The target was a DUF771 domain-containing protein from Staphylococcaceae, possibly a single domain of it: MQKLTATIPIPENYVMITKVEYEELQKNTLLGKYLTLQGLVELTGKSKPWLDEKLLSHPRRMKDIESFTHFPQSRGDKWAFKEKEMRDYLDKNFLDILRG

The starting binder was a nanobody (VHH): EVQLVESGGGVVQPGRSLRLSCAASGFPLSRMSVHWVRQAPGKGLEWIGNILALGVTNYNPSLKSLVTISRDDSTNTLYLQMNSLRAEDTAIYYCARPLASDDYSDGILEDLYYWGKGTLVTVSS

This is the structural model for those sequences.
């Protein structure tokens, strides 16, 4: 049986997940370890402008982090980074990032 | 290093057209929203419009029929085409972008962080 519903377009920067998928994310300790943007600021000890220049909008590093980063484009959407992957990336690339 | 450099300003006669350029470096224009803003002498900032990462353009409704924003991803350059220029279009024209953390599809002037130095357009006979 198909239900007719009003279509609400999903903005480019949003995803929809089922309640079951959401519950699975919360039970998985690896998936439950996401950084917010503020979490990244606290982790690195760097300002938002620094993170923008060196990482989040950087021509190469922006591409490097795409696979574990959610890039929001609306005010209702939030940055999210897979914590383990981000920590590993920062550890491997720390000196390069500091140099520019 | 993030830089935005405007060019193409100068003295132009009323009724003429002018294309301004904004050369961007340190970030890819194809991945960020970038805005055009102007400031007439003795006035506040006036938002002209933007181009979003995916290429959608938005315009100040009062200027929509007079301006066109485009970009060239291969040269990382943003353009502002202005038509039917009037004396009231005399202003310093800036390109500006928000931090990536504040780069929203409904971006506003208050979100803009990086600014160019501006290029002066003077419309006079």
């Amino acid at each position: 049986m198909q239900k007719l519903t009003a279509t609400i377009p999903i903005p480019e920067n949003y995803v929809m997940i089922t309640k079951v998928e959401y519950e699975e994310l919360q039970k998985n300790t690896l998936l439950g370890k996401y950084l917010t943007l503020q979490g990244l600021v606290e982790l690195t000890g760097k300002s938002k402008p620094w993170l923008d220049e060196k990482l989040l909008s950087h021509p190469r590093r922006m591409k490097d982090i795409e696979s574990f980063t959610h890039f929001p484009q609306s005010r209702g959407d939030k940055w999210a980074f897979k914590e383990k992957e981000m920590r590993d990336y920062l550890d491997k690339n720390f000196l390069d990032i500091l140099r520019g | 290093e993030v830089q935005l450099v405007e060019s193409g300003g100068g003295v132009v006669q009323p009724g003429r057209s002018l294309r301004l350029s904004c050369a961007a470096s340190g970030f890819p224009l194809s991945r960020m929203s970038v805005h055009w803003v102007r400031q007439a002498p003795g006035k506040g900032l006036e938002w002209i419009g933007n181009i979003l990462a995916l290429g959608v353009t938005n315009y100040n409704p009062s200027l929509k029929s007079l301006v066109t924003i485009s970009r060239d991803d291969s040269t990382n350059t943003l353009y502002l085409q202005m038509n039917s220029l009037r004396a009231e279009d005399t202003a310093i024209y800036y390109c500006a972008r928000p931090l990536a953390s504040d780069d929203y599809s409904d971006g506003i002037l208050e979100d803009l962080y990086y600014w160019g130095k501006g290029t002066l357009v003077t419309v006079s006979s």

All structures and changes in binding described here were predicted by a model, not measured. Residues are numbered sequentially along each chain rather than by an antibody scheme.

The site combined a helical surface with neighbouring loops. From the binder's CDR1, Phe27 rested on target Ser57, Pro28 and Arg31 lay against Met62, and Arg31 formed a salt bridge with Glu66. From CDR3, Arg97, Leu99, Ala100 and Tyr114 converged on target Asp52, while Tyr104 and Asp106 reached the loop carrying Arg75. Each variant was built from and compared with the baseline, the best design up to that point.

The first variant, Asp111Glu, lengthened an acidic CDR3 side chain that had no consistent contact with the target. It ranked about level with the baseline and was not kept. Glutamate found no lasting partner either, so the extra reach apparently added little.

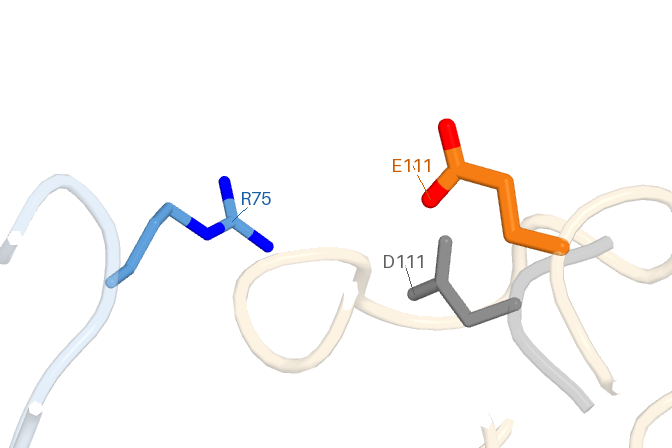
Asp111Glu near target Arg75, with the old side chain in gray, the new one in orange and the target in blue. Here and below, any dashes link polar atoms that lie close in one sampled model; a bond that most other predictions lack is treated as absent in the text.

Ser101Arg put a long, positive side chain in CDR3 where serine had rested against target Leu37. Predicted affinity fell. The variant could not be placed reliably, so its contacts were unknown, but arginine may have been too bulky for this spot.

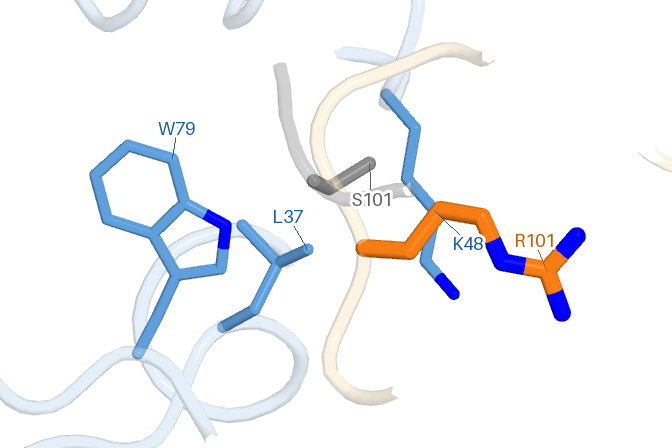
Ser101Arg with target Leu37, Lys48 and Trp79.

In CDR1, Phe27Asn exchanged the aromatic ring lying on target Ser57 for a small polar amide. This variant scored far below the baseline. No dependable binding arrangement emerged, which suggested that the ring had supplied important packing or supported the shape of CDR1.

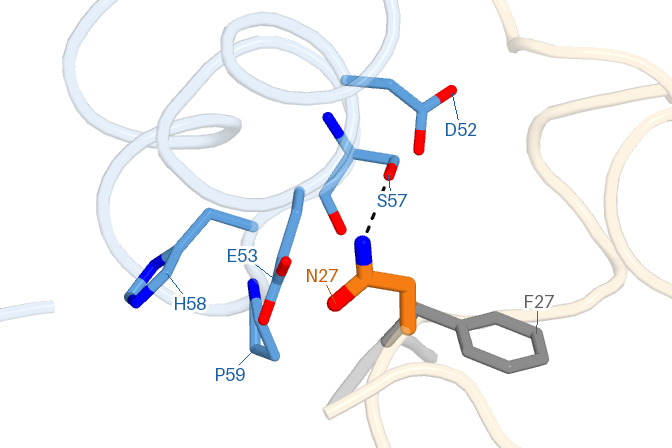
Phe27Asn with target Asp52, Glu53, Ser57, His58 and Pro59.

Arg31Met and Asp106Glu were made together. In CDR1, Arg31 had touched target Met62 and paired with Glu66; in CDR3, Asp106 had paired with target Arg75. The modelled interface deteriorated. Met31 lay against Met62 and Phe71, but both salt bridges disappeared, as did the hydrogen bond from binder Tyr114 to target Asp52. Lost charge pairing was a plausible cause, though the two mutations' effects could not be separated.

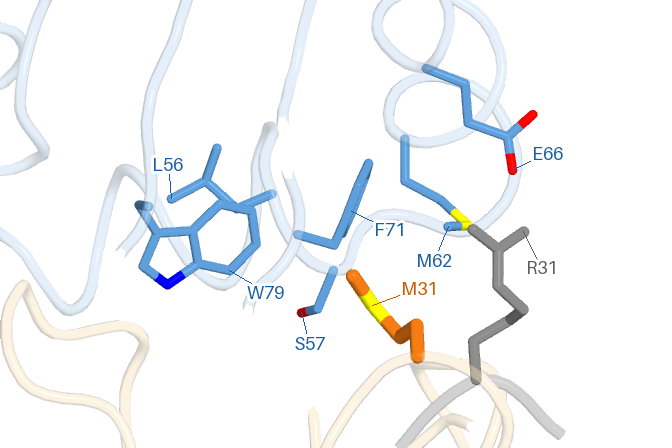
Arg31Met amid target residues including Met62, Glu66 and Phe71.

Gly26Leu added a side chain to a CDR1 position that only grazed target Ser57, His58 and Pro59. The ranking hardly moved, and glycine stayed. Leucine merely brushed Ser57 and Pro59, apparently burying little surface, while binder Tyr114 lost its hydrogen bond to target Asp52.

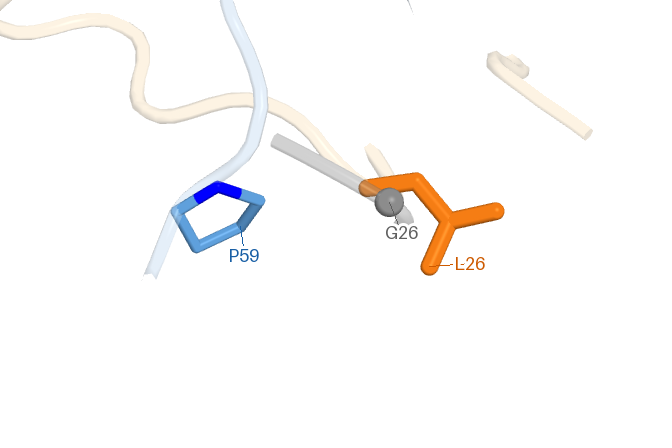
Gly26Leu beside target Pro59.

Phe27Ile replaced the ring on target Ser57 with a branched aliphatic side chain. The result was a large predicted loss. As with asparagine, the complex could not be modelled with confidence. Hydrophobicity alone therefore seemed insufficient, and phenylalanine's size or flat shape probably mattered.

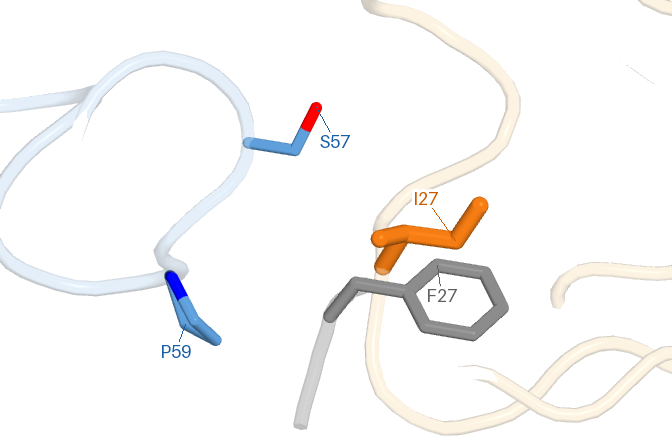
Phe27Ile with target Ser57 and Pro59.

Leu52Glu introduced a negative charge at a CDR2 position with no stable hold on the target. The variant ranked higher and became the baseline. Glu52 made no steady contact itself, but CDR3 engaged differently: Asp102 settled against target Lys78 and hydrogen-bonded to the backbone of Trp79, and Asp103 formed a salt bridge with target Lys48. Binder Ser101 and Tyr104 lost their packing against Leu37 and Ser74, respectively. The benefit appeared to be indirect, perhaps through a shift in how CDR3 sat.

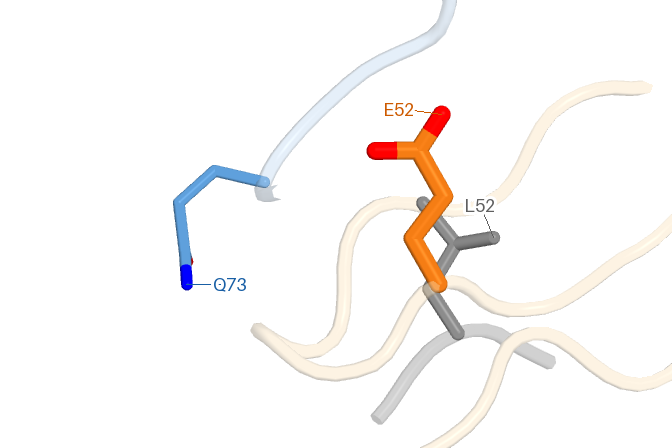
Leu52Glu near target Gln73.

Arg31Lys preserved the positive charge of the CDR1 residue that lay against target Met62 and Glu66 and paired with the latter. It scored below the baseline. Lysine retained the salt bridge and the Met62 contact but no longer packed against Glu66, hinting that arginine's broad guanidinium group offered more than charge in this setting.

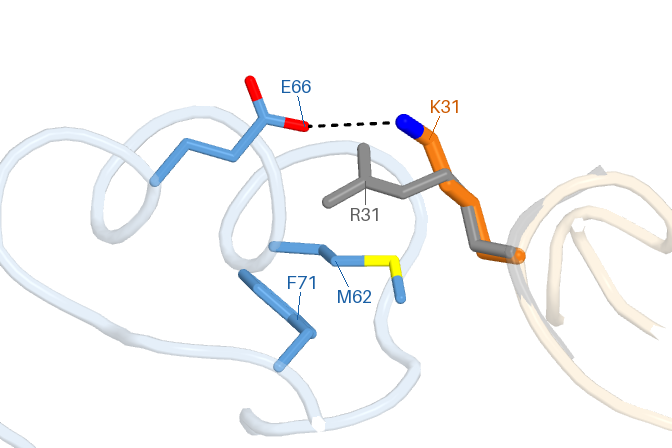
Arg31Lys with target Met62, Glu66 and Phe71.

The next variant combined Met32Trp in CDR1 with Gly107Asp in CDR3. Methionine had touched target Ser57, while the glycine had no regular partner. Predicted affinity rose, and both mutations were carried forward. Trp32 spanned target Ser57 and Trp79, whereas Asp107 only skimmed Arg75. Binder Leu54 gained packing against target Gln73 and Tyr114 against Asp52, while Ala100 lost its packing against Asp52 and Leu56. The meeting of two tryptophans offered a likely explanation, but an acid near Arg75 could also have helped, and neither mutation was tested alone.

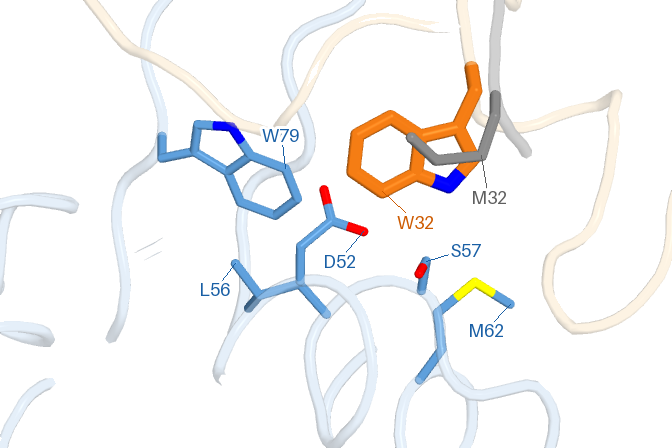
Met32Trp with target Asp52, Leu56, Ser57, Met62 and Trp79.

Phe27Tyr and Arg97His altered two residues that met target Ser57, the first through packing from CDR1 and the second through a hydrogen bond from CDR3. Arg97 had also formed a salt bridge with target Asp52. The modelled interface deteriorated sharply. Tyr27 barely reached target Met62 and His97 held no stable contact, although binder Ala53 now touched Gln73. Histidine, shorter and mostly neutral, was probably a poor partner for Asp52, but tyrosine's added hydroxyl may have contributed too.

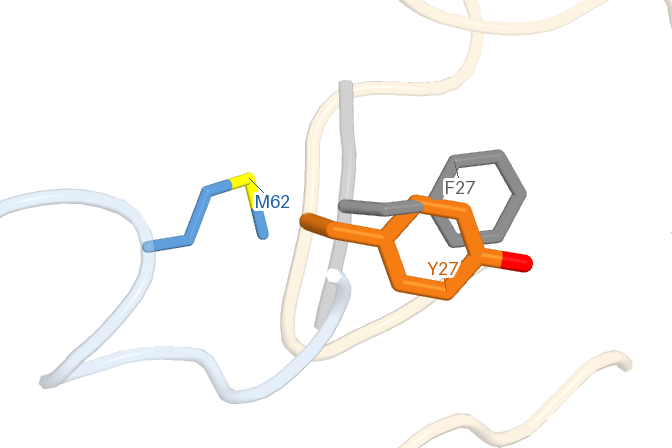
Phe27Tyr near target Met62, with the old binder laid onto the new pose.

In CDR2, Leu54Asn made the residue resting on target Gln73 polar. Predicted affinity was essentially unchanged, so leucine remained. Asn54 kept the packing and added a hydrogen bond between its backbone and that of Gln73. Binder Trp32, Glu52 and Ala53 also gained contacts with target Leu56, Ser74 and Gln73, respectively. The cost of taking polar groups out of water may have offset these additions.

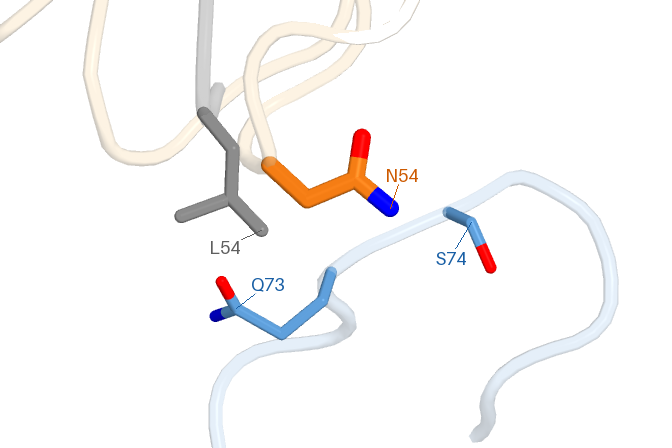
Leu54Asn beside target Gln73 and Ser74.

Leu29Ile moved the branch point of a CDR1 side chain that did not engage the target. The variant scored alongside the baseline and was set aside. Isoleucine likewise stayed out of the interface, and binder Arg31 lost its packing against target Glu66 at no evident cost.

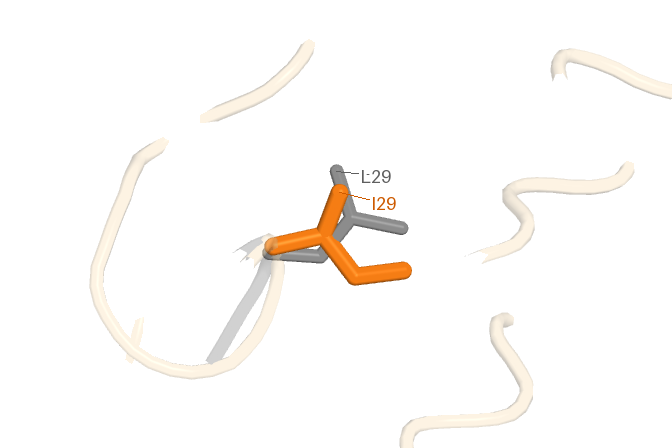
Leu29Ile, with no target residue close enough to be drawn.

Arg31Lys was then made on the baseline containing Trp32 and Asp107, in which Arg31 touched target Phe71 as well as Met62 and its salt-bridge partner Glu66. There was no clear predicted gain or loss, and arginine was retained. Lysine again kept the Met62 contact and the salt bridge. The contacts did not explain why the same mutation had been costly earlier; its effect seemed to depend on the surrounding sequence.

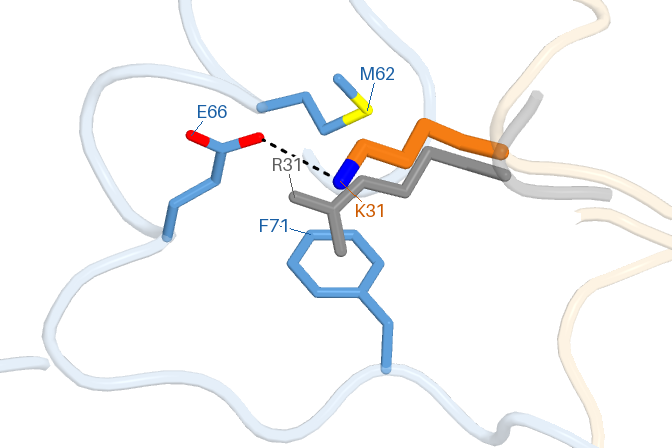
Arg31Lys alongside target Met62, Glu66 and Phe71.

Tyr104Glu swapped a CDR3 ring lying against target Arg75 for an acid. The variant ranked about the same and was not adopted. Glu104 still lay against Arg75, now with a salt bridge, and hydrogen-bonded to the backbone of target Gly76. Binder Glu52, Leu99 and Ala100 gained packing as well. An exposed salt bridge competes with water, so it may have been worth no more than the ring it replaced.

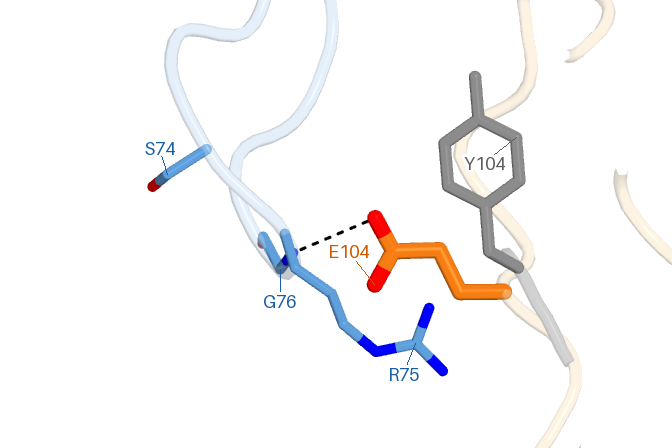
Tyr104Glu with target Ser74, Arg75 and Gly76.

Gly26Ile and Ser101Tyr enlarged two small residues. Gly26 in CDR1 had lightly touched target Ser57, His58 and Pro59, and Ser101 in CDR3 had grazed Leu37, Lys48 and Trp79. Predicted affinity fell steeply. Both replacements made only glancing contacts, Ile26 with Ser57 and Pro59, and Tyr101 with Leu37 and Trp79. Since leucine had been tolerated at position 26 and arginine had not at 101, crowding at 101 was a reasonable suspicion, though an unproven one.

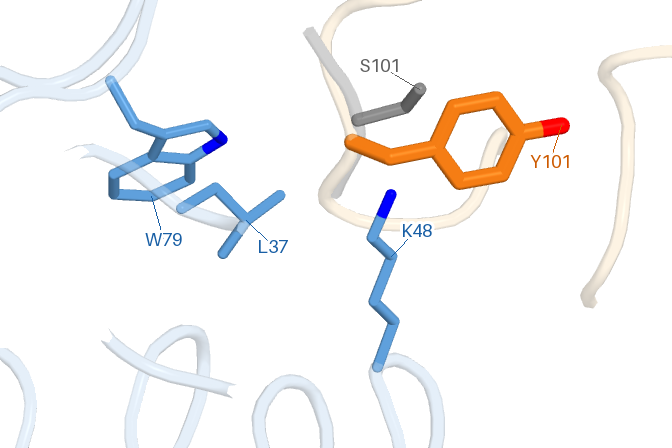
Ser101Tyr with target Leu37, Lys48 and Trp79.

Ile108Met placed a more flexible side chain at a CDR3 position that just reached target Arg75. The modelled interface was neither better nor worse, and the baseline stood. Methionine lay more fully against Arg75, but that extra contact seemed to count for little.

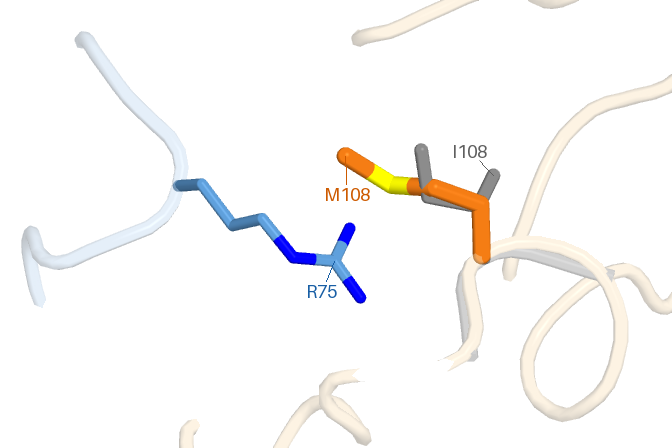
Ile108Met beside target Arg75.

Pro28Phe introduced an aromatic ring into CDR1 where proline had rested on target Met62. The modelled interface improved, and this variant became the baseline. Phe28 covered target Pro59, Met62 and Lys63; elsewhere, binder Leu99 gained packing against Lys48, and Arg31 lost its packing against Glu66. Proline, methionine and the hydrocarbon stem of lysine all offer nonpolar surface, which the larger ring probably buried more effectively.

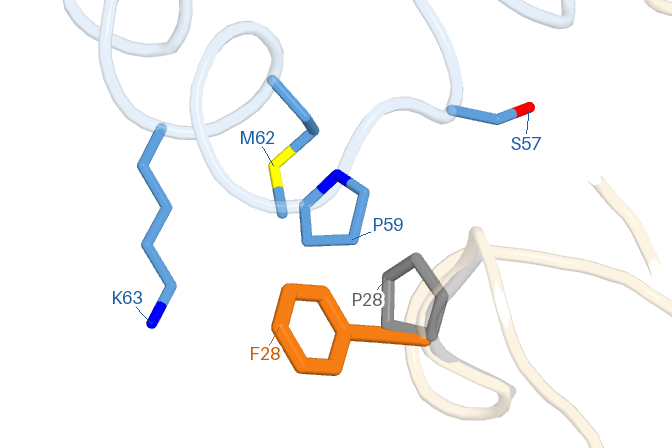
Pro28Phe with target Ser57, Pro59, Met62 and Lys63.

With Phe28 in place, Leu54Asn again replaced the CDR2 leucine that touched target Gln73. The ranking held steady, and the mutation was not kept. The backbone hydrogen bond to Gln73 returned, along with the added contacts of binder Trp32, Glu52 and Ala53. The agreement between two baselines suggested that either side chain suited this position.

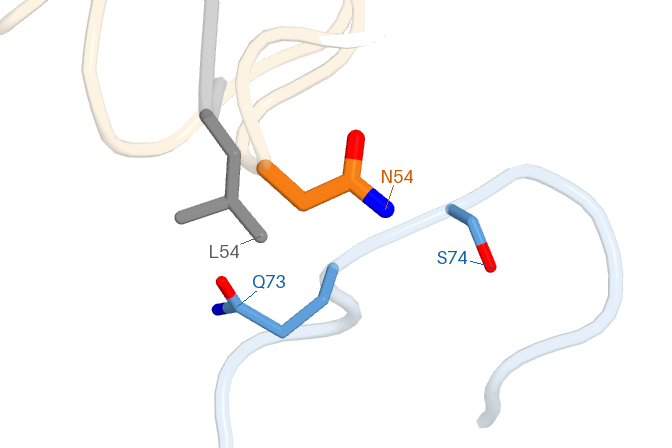
Leu54Asn with target Gln73 and Ser74.

Asp102Tyr changed the CDR3 residue that nestled against target Lys78 and Trp79, hydrogen-bonding through its own backbone to Lys78 and also to the backbone of Trp79. The variant ranked far lower. Tyr102 lost these interactions and lay against target Pro72 instead. The backbone of binder Ala100 gained a hydrogen bond to Trp79, but Arg31 lost its packing against Phe71, and Leu99 against Lys48. The bulky ring probably could not reproduce aspartate's close polar fit to this loop.

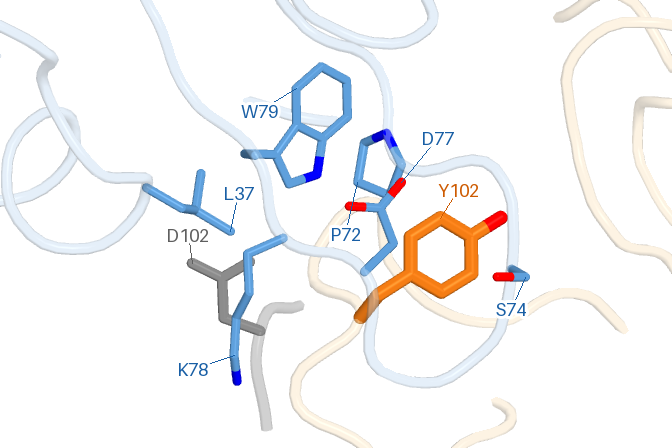
Asp102Tyr amid target residues including Pro72, Lys78 and Trp79.

The best design overall carried Pro28Phe, Met32Trp, Leu52Glu and Gly107Asp. It ranked far above the starting nanobody, and its interface was predicted with confidence.

Its sequence was: EVQLVESGGGVVQPGRSLRLSCAASGFFLSRWSVHWVRQAPGKGLEWIGNIEALGVTNYNPSLKSLVTISRDDSTNTLYLQMNSLRAEDTAIYYCARPLASDDYSDDILEDLYYWGKGTLVTVSS

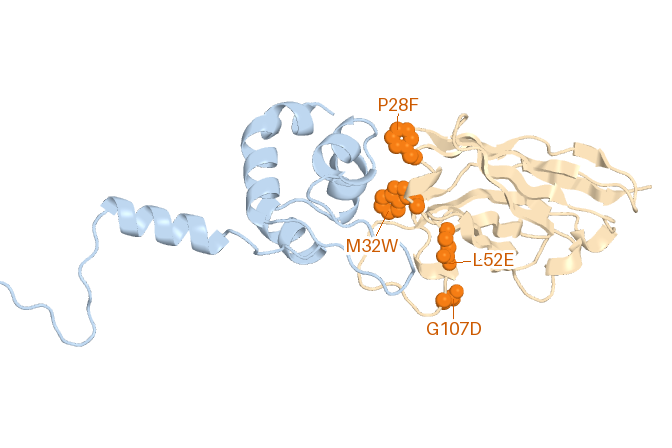
The whole final complex, with the target in pale blue, the binder in pale orange and the side chains that differ from the start as orange spheres.

Taken together, the predictions favored an aromatic CDR1: Phe27 on target Ser57, Phe28 across Pro59, Met62 and Lys63, and Trp32 against Ser57 and Trp79, although Trp32 was only assessed together with Asp107. They also favored a positive residue at position 31 facing target Glu66, with arginine more dependable than lysine.

In CDR3, the preferred arrangement surrounded target Asp52 with Arg97, Leu99, Ala100 and Tyr114, kept a small residue at 101, and set a short acid at 102 against target Lys78 and Trp79. Glutamate at binder position 52 helped, apparently indirectly. Positions 54, 104 and 108 accepted alternatives, but extra contacts around target Gln73 and Arg75 brought no predicted gain. The changes to avoid, by these predictions, were replacing Phe27, putting bulky side chains at 101 or 102 and, on the less direct evidence of paired mutations, giving up the positive charges that faced target Asp52 and Glu66.